# Designing a minibinder against a Pandoraea MmcQ/YjbR family protein

The starting design is a helical minibinder of 94 residues that meets its target, a MmcQ/YjbR family DNA-binding protein from Pandoraea, through its second and fourth helices. All structures and binding changes here come from a computational model, not from measurement.

Target sequence: MPSTISNSLLWIFEPLENDETFIPRKMFGADVAYVHGEQCLAVIDRDAPWDGLLVCTSREHHASLMGEMPVLRPHPVLGKWLYLPQSEAEFESVARHLTARVLAGDPRIGVEPKPRKPRKPRQPGK

Starting design: DYYYVFRLFERYIQSFLRIMRRAGASEAQIRFIIAMYHDFMEELMELLEEKGIEIDGENDEEIIDVLLENEDIRELIEAFFALLLDILDDVENQ

Predicted complex (target, then binder):
């Protein structure tokens, strides 16, 4: 079996690829984008009710982000994050808007990784 | 070949799920964690085979030491448990 089966939503990360801080990671059926040392976005292309784009954020930013992009909703399991369902008619336009916000360093998008692995590739003695 | 790695993580996830249920996690949250765990184990096993990692014996600490020597494997494991802890934190505060 191919070990690198691609996520059909990886096109969302294409604008991020020109940023030298961009680090993609595969994680548990999702692909995650780290930009400027923070975990910013994740895309999921599995047969689950959660297909789409996750915006890595905190609850204090929900009202502002949802006011700007009303199709976003709190993720039903990872409730600190916002979720853009792949089924939304505006999916592509909102996804492109979000990547533009990430590149601009929007402080509402991006969380510190736990543990802080994208900047520290190892954690010895753990 | 990787049976003891599988058994190690099965014990960890079962303990974590018990904690989640006691904290009031919904059945949807539990199913999401189980699906995520399944994907994690699949990715871990693929990575172990790709890297040619050898696991000799069944001692938990020795297995963990071997796994954590490889940067890619360590990052995968740590990312998975960081997500589990984020879900637990969300459940405990809701």
């Amino acid at each position: 079996m191919p070990s690198t089966i691609s996520n059909s939503l990886l096109w969302i990360f294409e604008p991020l690829e020109n940023d030298e801080t961009f680090i993609p990671r595969k994680m548990f059926g999702a692909d995650v984008a780290y930009v400027h040392g923070e975990q910013c976005l994740a895309v999921i292309d599995r047969d689950a009710p959660w297909d789409g784009l996750l915006v890595c954020t905190s609850r204090e930013h929900h009202a502002s982000l949802m006011g700007e992009m009303p199709v976003l909703r709190p993720h039903p399991v990872l409730g600190k994050w916002l979720y853009l369902p792949q089924s939304e008619a505006e999916f592509e336009s909102v996804a492109r808007h979000l990547t533009a916000r990430v590149l601009a360093g929007d402080p509402r998008i991006g969380v510190e990784p736990k543990p802080r692995k994208p900047r520290k590739p190892r954690q010895p003695g753990k | 070949d990787y049976y003891y790695v599988f058994r190690l993580f099965e014990r960890y996830i079962q303990s974590f799920l018990r904690i989640m249920r006691r904290a009031g996690a919904s059945e949807a949250q539990i199913r999401f964690i189980i699906a995520m765990y399944h994907d994690f184990m699949e990715e871990l096993m693929e990575l172990l085979e790709e890297k040619g990692i050898e696991i000799d014996g069944e001692n938990d600490e020795e297995i963990i030491d071997v796994l954590l020597e490889n940067e890619d494997i360590r990052e995968l494991i740590e990312a998975f448990f960081a997500l589990l802890l984020d879900i637990l934190d969300d459940v405990e505060n809701q």

The binder lies mostly against target loops. Its M36, D39, F40, E43, L76, A79, F80 and L83 surround the target's F28, while its Q29, F32 and I87 cover a patch formed by the target's W50, H75, V77 and L78. Binder D39 and D90 form salt bridges with target R46 and R59, respectively.

## 1. D90W + Q94M

Computed against the starting design, D90W + Q94M is negative for binding. The binder's D90, on helix 4, pairs with target R59, whereas its terminal Q94 has no stable partner. The model cannot place the variant reliably. Trading a salt bridge for a bulky ring may be the cost, but the two substitutions are not separated.

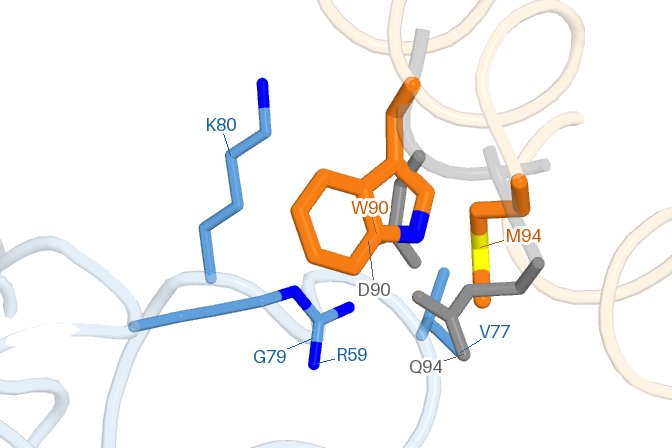
D90W + Q94M laid onto the earlier pose near target R59, V77, G79 and K80, with old side chains gray, new ones orange and target residues blue. Here and below, any dashes link polar atoms that lie close in one sampled model; the text follows the consensus of the predictions, so the two can differ.

## 2. I87V

With I87V, predicted binding goes down. The binder's I87, on helix 4, rests against target V77 and L78, and the variant has no dependable bound position. Valine is one carbon shorter, which plausibly leaves that patch less well covered with these particular neighbours.

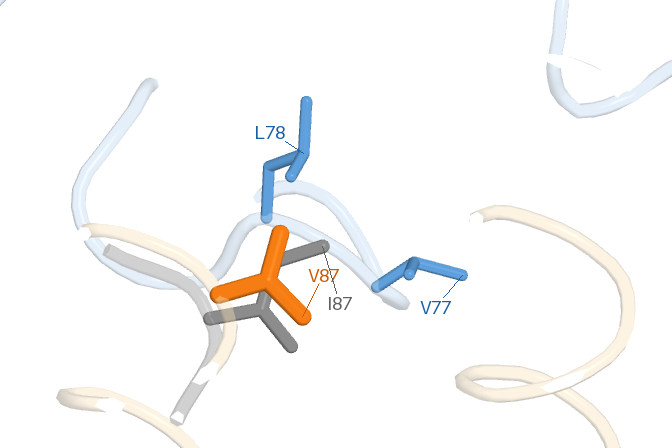
I87V beside target V77 and L78.

## 3. D39L + D90A

D39L + D90A is predicted to bind more loosely. The binder loses both D39, which lies against target F28 and G29 and pairs with R46, and D90, the partner of target R59. Its placement becomes uncertain. Neither leucine nor alanine can pair with arginine, so either loss could contribute.

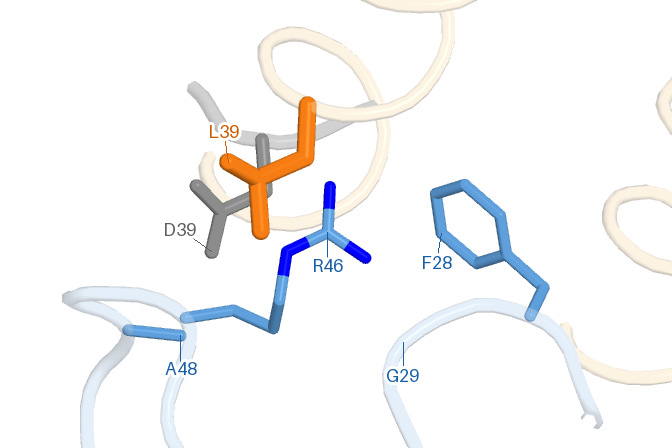
D39L near target F28, G29, R46 and A48.

## 4. R74G + E78L

R74G + E78L comes out negative for computed binding. Neither of these helix 4 positions holds a lasting target contact beforehand, yet no reliable complex emerges. The contacts do not explain this, although glycine can destabilize a helix.

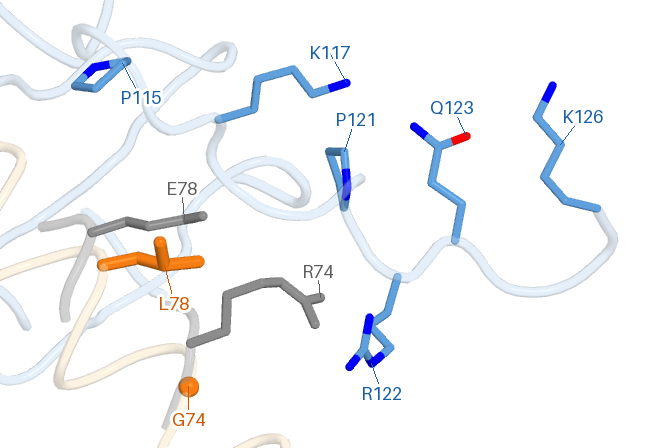
R74G + E78L near the target's tail, including P115, K117 and R122.

## 5. A82D

A82D leaves predicted binding about level. On helix 4, an alanine with no regular partner becomes an aspartate paired with target R116, and the binder settles somewhat differently. An exposed salt bridge may gain little over contact with water. The starting design remains the running best.

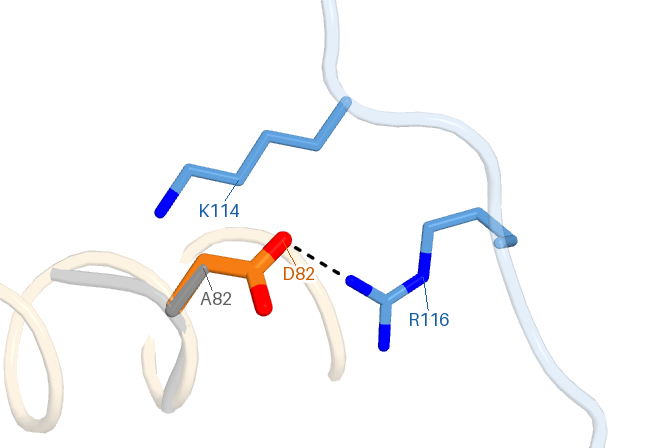
A82D near target K114 and R116, with the old binder laid onto the new pose.

## 6. L83Q

L83Q is expected to loosen binding. The binder's L83, on helix 4, is part of the hydrophobic wall around target F28, and with glutamine the model finds no convincing fit. A polar amide is probably a poor neighbour for the enclosed ring.

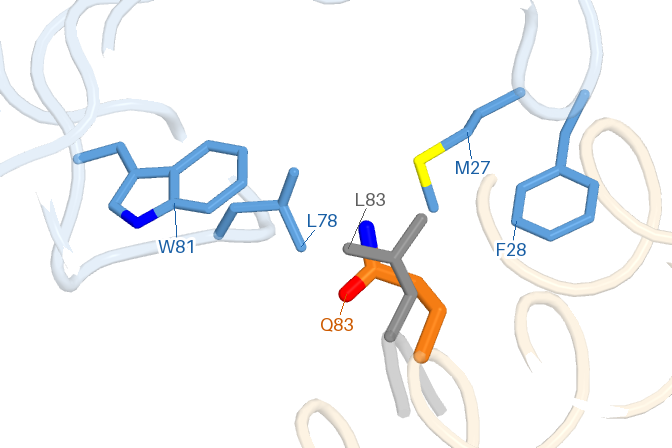
L83Q among target M27, F28, L78 and W81.

## 7. A28L

Computed against the running best, A28L is positive for binding. The binder's A28, on helix 2, only grazes target V77, whereas leucine reaches target W50. The longer side chain likely extends the hydrophobic interface over the tryptophan ring. A28L is carried forward.

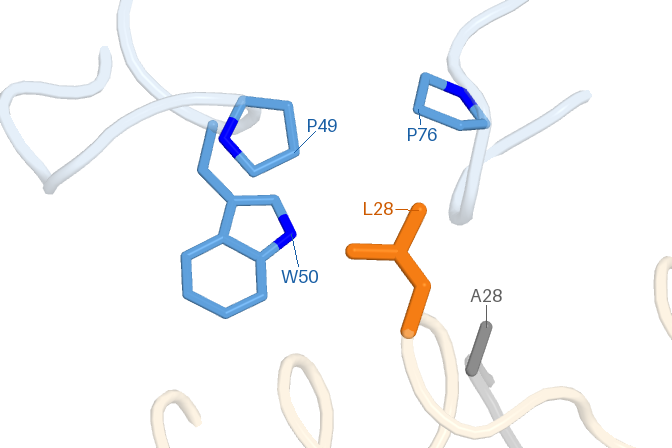
A28L near target P49, W50 and P76.

## 8. A35M + D90E

For A35M + D90E, predicted binding hardly moves. On helix 2, methionine reaches target R46 and W50, where alanine had no firm contact. The binder's E90 keeps the salt bridge to target R59, but its backbone hydrogen bond moves from target G79 to K80. The substitutions may offset each other or both matter little, and the pair is not kept.

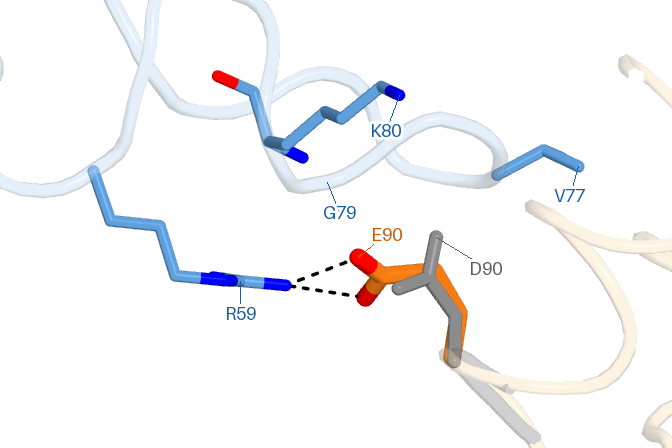
D90E near target R59, V77, G79 and K80, with the old binder laid onto the new pose.

## 9. F32R + E43D

F32R + E43D is predicted to bind far more loosely. Both sit on helix 2, where F32 covers target W50, H75, V77 and L78, and E43 hydrogen-bonds to the backbone of target F28 and G29. The variant cannot be positioned with confidence. Arginine brings charge to a largely nonpolar patch and aspartate shortens the reach to the backbone, so both are suspects.

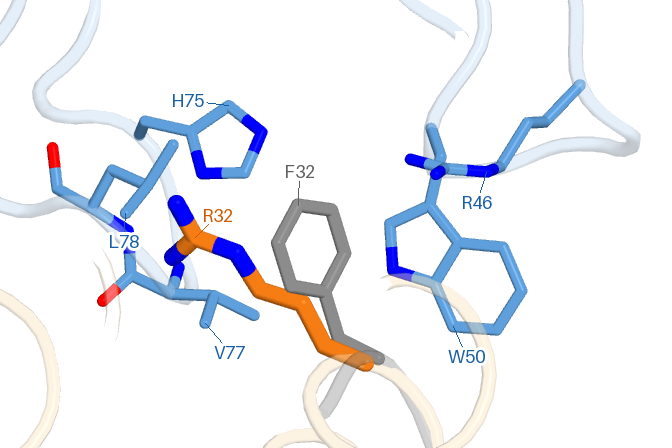
F32R laid onto the earlier pose near target W50, H75, V77 and L78.

## 10. E71D + F80L

E71D + F80L is flat for computed binding and is not kept. Binder position 71 has no consistent target contact with either acid. On helix 4, L80 meets target F28 as F80 did, with the binder somewhat repositioned. This part of the pocket apparently does not require an aromatic ring.

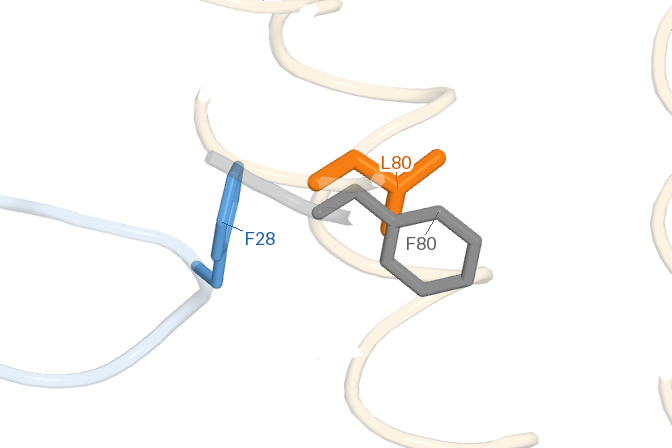
F80L beside target F28.

## 11. E78Y

With E78Y, predicted binding stays about where it is. The binder's E78, on helix 4, just brushes target P115, and tyrosine finds no lasting partner in this design. Little is lost or gained, and the running best stands.

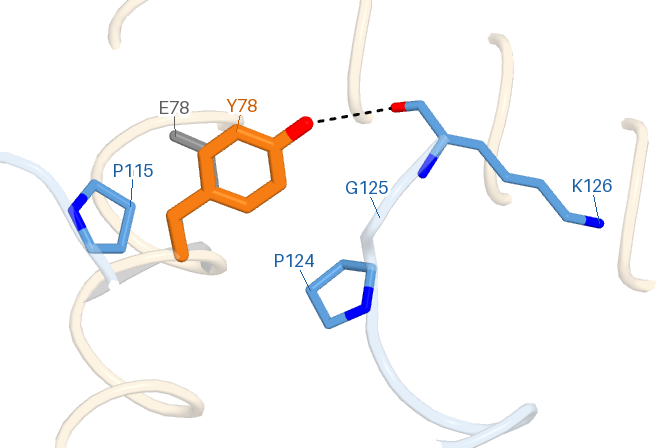
E78Y near target P115, P124 and K126, with the old binder laid onto the new pose.

## 12. L76T

L76T is expected to bind much like the running best and is not kept. Threonine on helix 4 retains the leucine's contact with target F28 as the binder adjusts its position. A smaller, partly polar residue seems acceptable on this side of the ring.

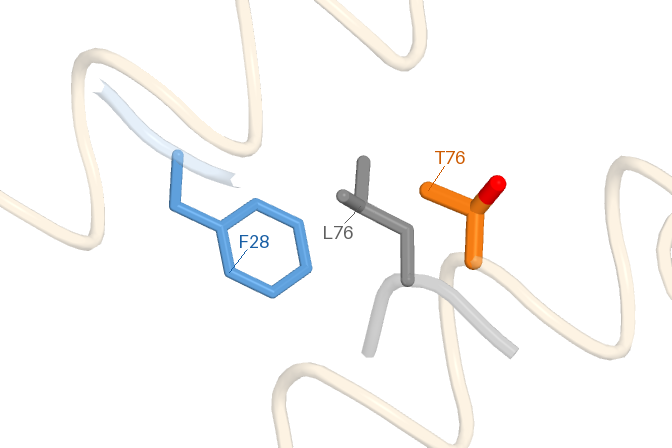
L76T beside target F28.

## 13. E50G + L76S

Computed binding is also flat for E50G + L76S, which is dropped. Binder position 50, on helix 2, has no steady partner before or after, and S76 only skims target F28. Together with step 12, this suggests that the leucine's contact contributes little.

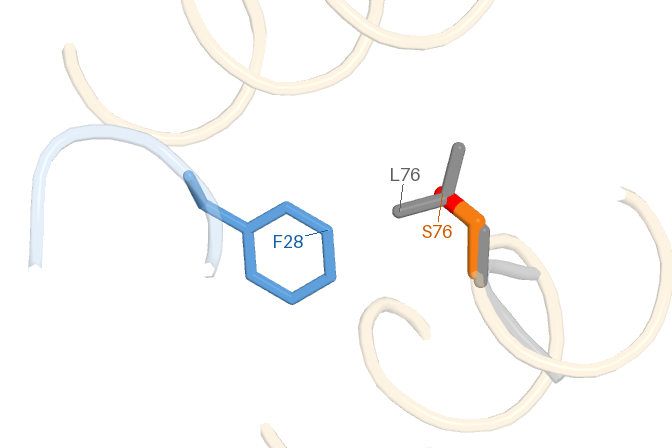
L76S near target F28.

## 14. F40I + A79M

F40I + A79M sends predicted binding down. The binder's F40 and A79 flank target F28 from helices 2 and 4, and changing both leaves the bound arrangement uncertain. Isoleucine may fit the ring less well, or methionine may crowd it. The pair does not distinguish these possibilities.

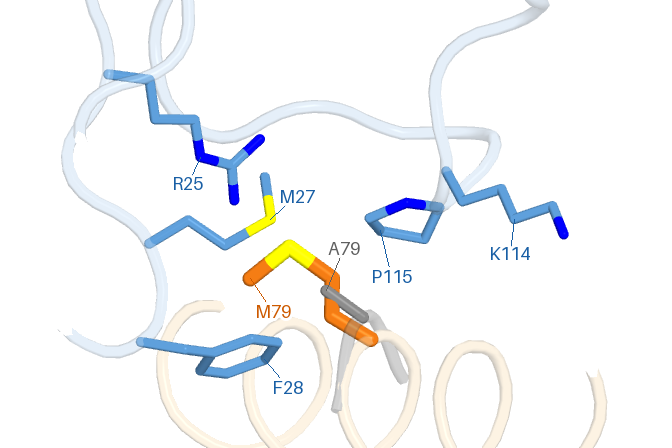
A79M near target R25, M27, F28 and P115.

## 15. A35M + D89E

A35M + D89E is predicted to bind more tightly. The binder's M35 again lies against target R46 and W50. On helix 4, the longer E89 forms a salt bridge with target K80, where D89 had no stable contact, although binder E75 loses its pairing with target R25. A35M was also present in the flat step 8, so the gain cannot be assigned to it alone. Both substitutions are carried forward.

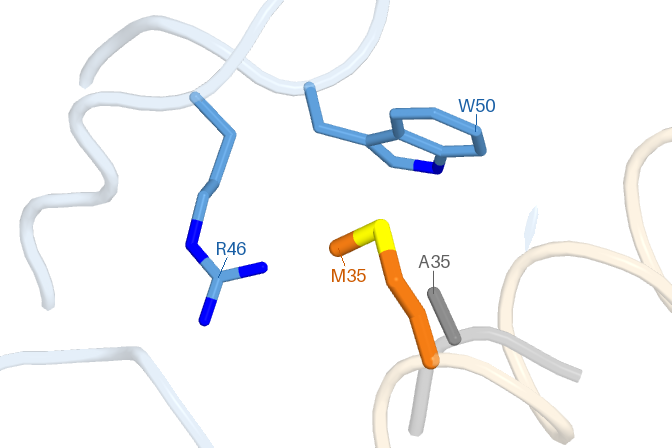
A35M beside target R46 and W50.

## 16. Q29K + D39S

Q29K + D39S is negative for computed binding. On helix 2, K29 keeps the contact with target V77 and adds a hydrogen bond to the backbone of P76. S39 still touches target F28 but gives up G29 and the R46 salt bridge. Binder L28 and R31 also lose contact with target P76 and W50, respectively. The missing bridge is a plausible cause, as in step 3, but neither step isolates it.

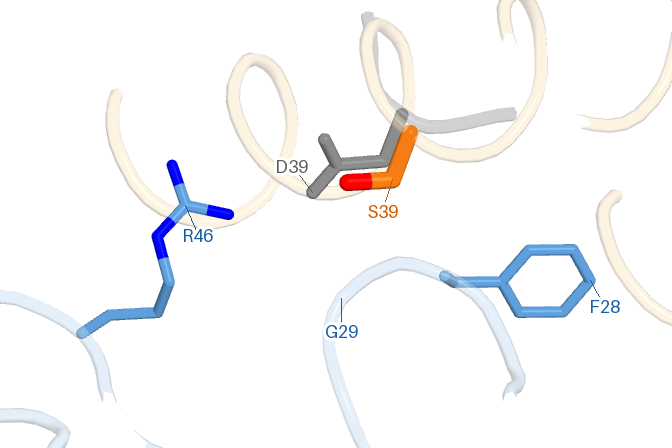
D39S near target F28, G29 and R46.

## 17. I87V + D90T

With I87V + D90T, predicted binding rises. The binder's V87 keeps target V77 but releases L78. T90 gives up the salt bridge to target R59, nestling against V77 and G79 and hydrogen-bonding to the backbone of both. Binder D86 leaves target K80 to take over R59 and touch L78. Elsewhere, binder Q29 gains a hydrogen bond to the backbone of target P76, while binder L28 and M36 lose contact with target P76 and F28.

I87V alone was unfavorable in step 2, on an earlier design. Here the valine may be tolerated because threonine secures the loop and D86 covers L78. Both substitutions are carried forward.

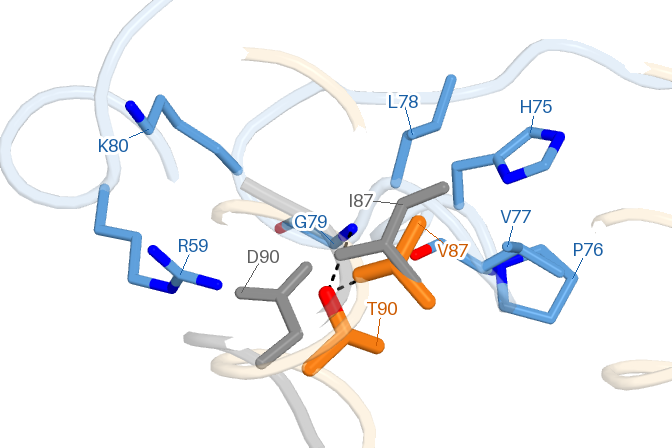
I87V + D90T near target R59, V77, L78 and G79.

## 18. F32N

F32N is predicted to bind far more loosely. The binder's N32 hydrogen-bonds to target W50 and still touches V77, but no longer covers H75 or L78. Binder Q29 loses its hold on target P76 and V77, and binder R74 comes near the like-charged target R116, although binder E75 regains target R25. This single substitution shows the importance of F32, probably because a small polar side chain cannot replace its broad hydrophobic face.

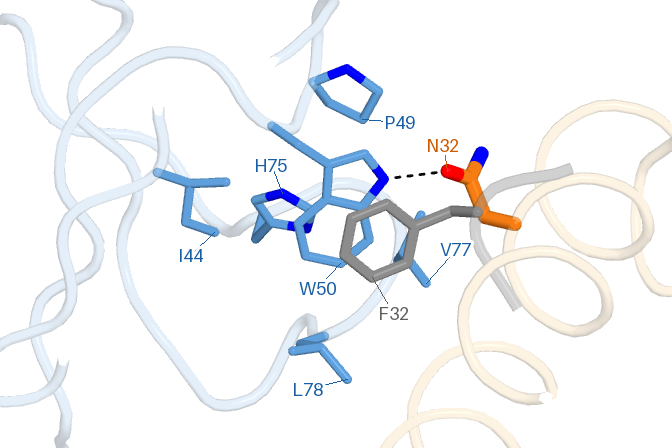
F32N among target I44, W50, H75, V77 and L78.

## 19. L68D + E78Y

Computed against the running best, L68D + E78Y is positive for binding. Binder position 68, on helix 3, has no persistent target contact before or after. Y78 now rests against target P115, and aromatic rings often stack well on proline. E78Y alone was flat in step 11, where that contact was absent, so the gain may depend on L68D or on the intervening changes. Both are kept.

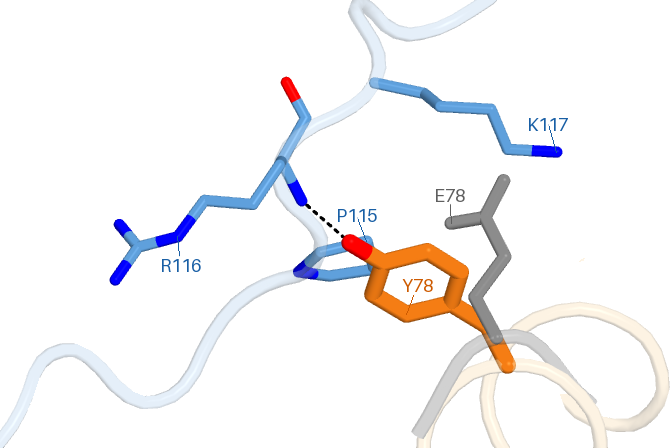
E78Y near target P115, R116 and K117.

## The final design and what the predictions favor

The step 19 design is the best overall, carrying A28L + A35M + L68D + E78Y + I87V + D89E + D90T. Its predicted binding is far better than the starting design's, and its interface is modelled with confidence.

Final design: DYYYVFRLFERYIQSFLRIMRRAGASELQIRFIIMMYHDFMEELMELLEEKGIEIDGENDEEIIDVLDENEDIRELIYAFFALLLDVLETVENQ

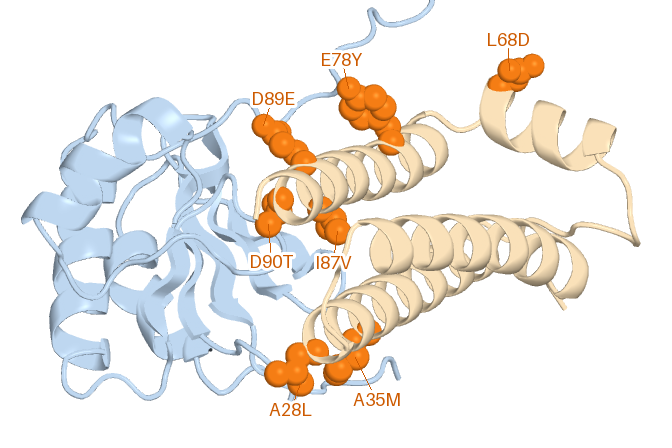
The final complex, with the target pale blue, the binder pale orange and side chains that differ from the start as orange spheres.

The predictions favor a binder that covers two hydrophobic sites. At the target's W50, H75, V77 and L78, they favor a large aromatic residue at binder position 32, extended by leucine at 28, with methionine at 35 alongside. Around target F28, they favor nonpolar L83 and retaining F40 and the small A79, though those two were only changed together. Binder positions 76 and 80 are more forgiving.

At the edges, the favored arrangement has binder D39 paired with target R46, binder E43 bonded to the backbone of target F28, and binder Y78 against target P115. Binder T90, accompanied by V87, holds the backbone of target V77 and G79, while binder D86 and E89 both end up paired with target R59.

The predictions argue against polar or charged residues at binder positions 32 and 83, against shortening 87 by itself, and, less firmly, against removing the acid at 39 or leaving target R59 without an acidic partner.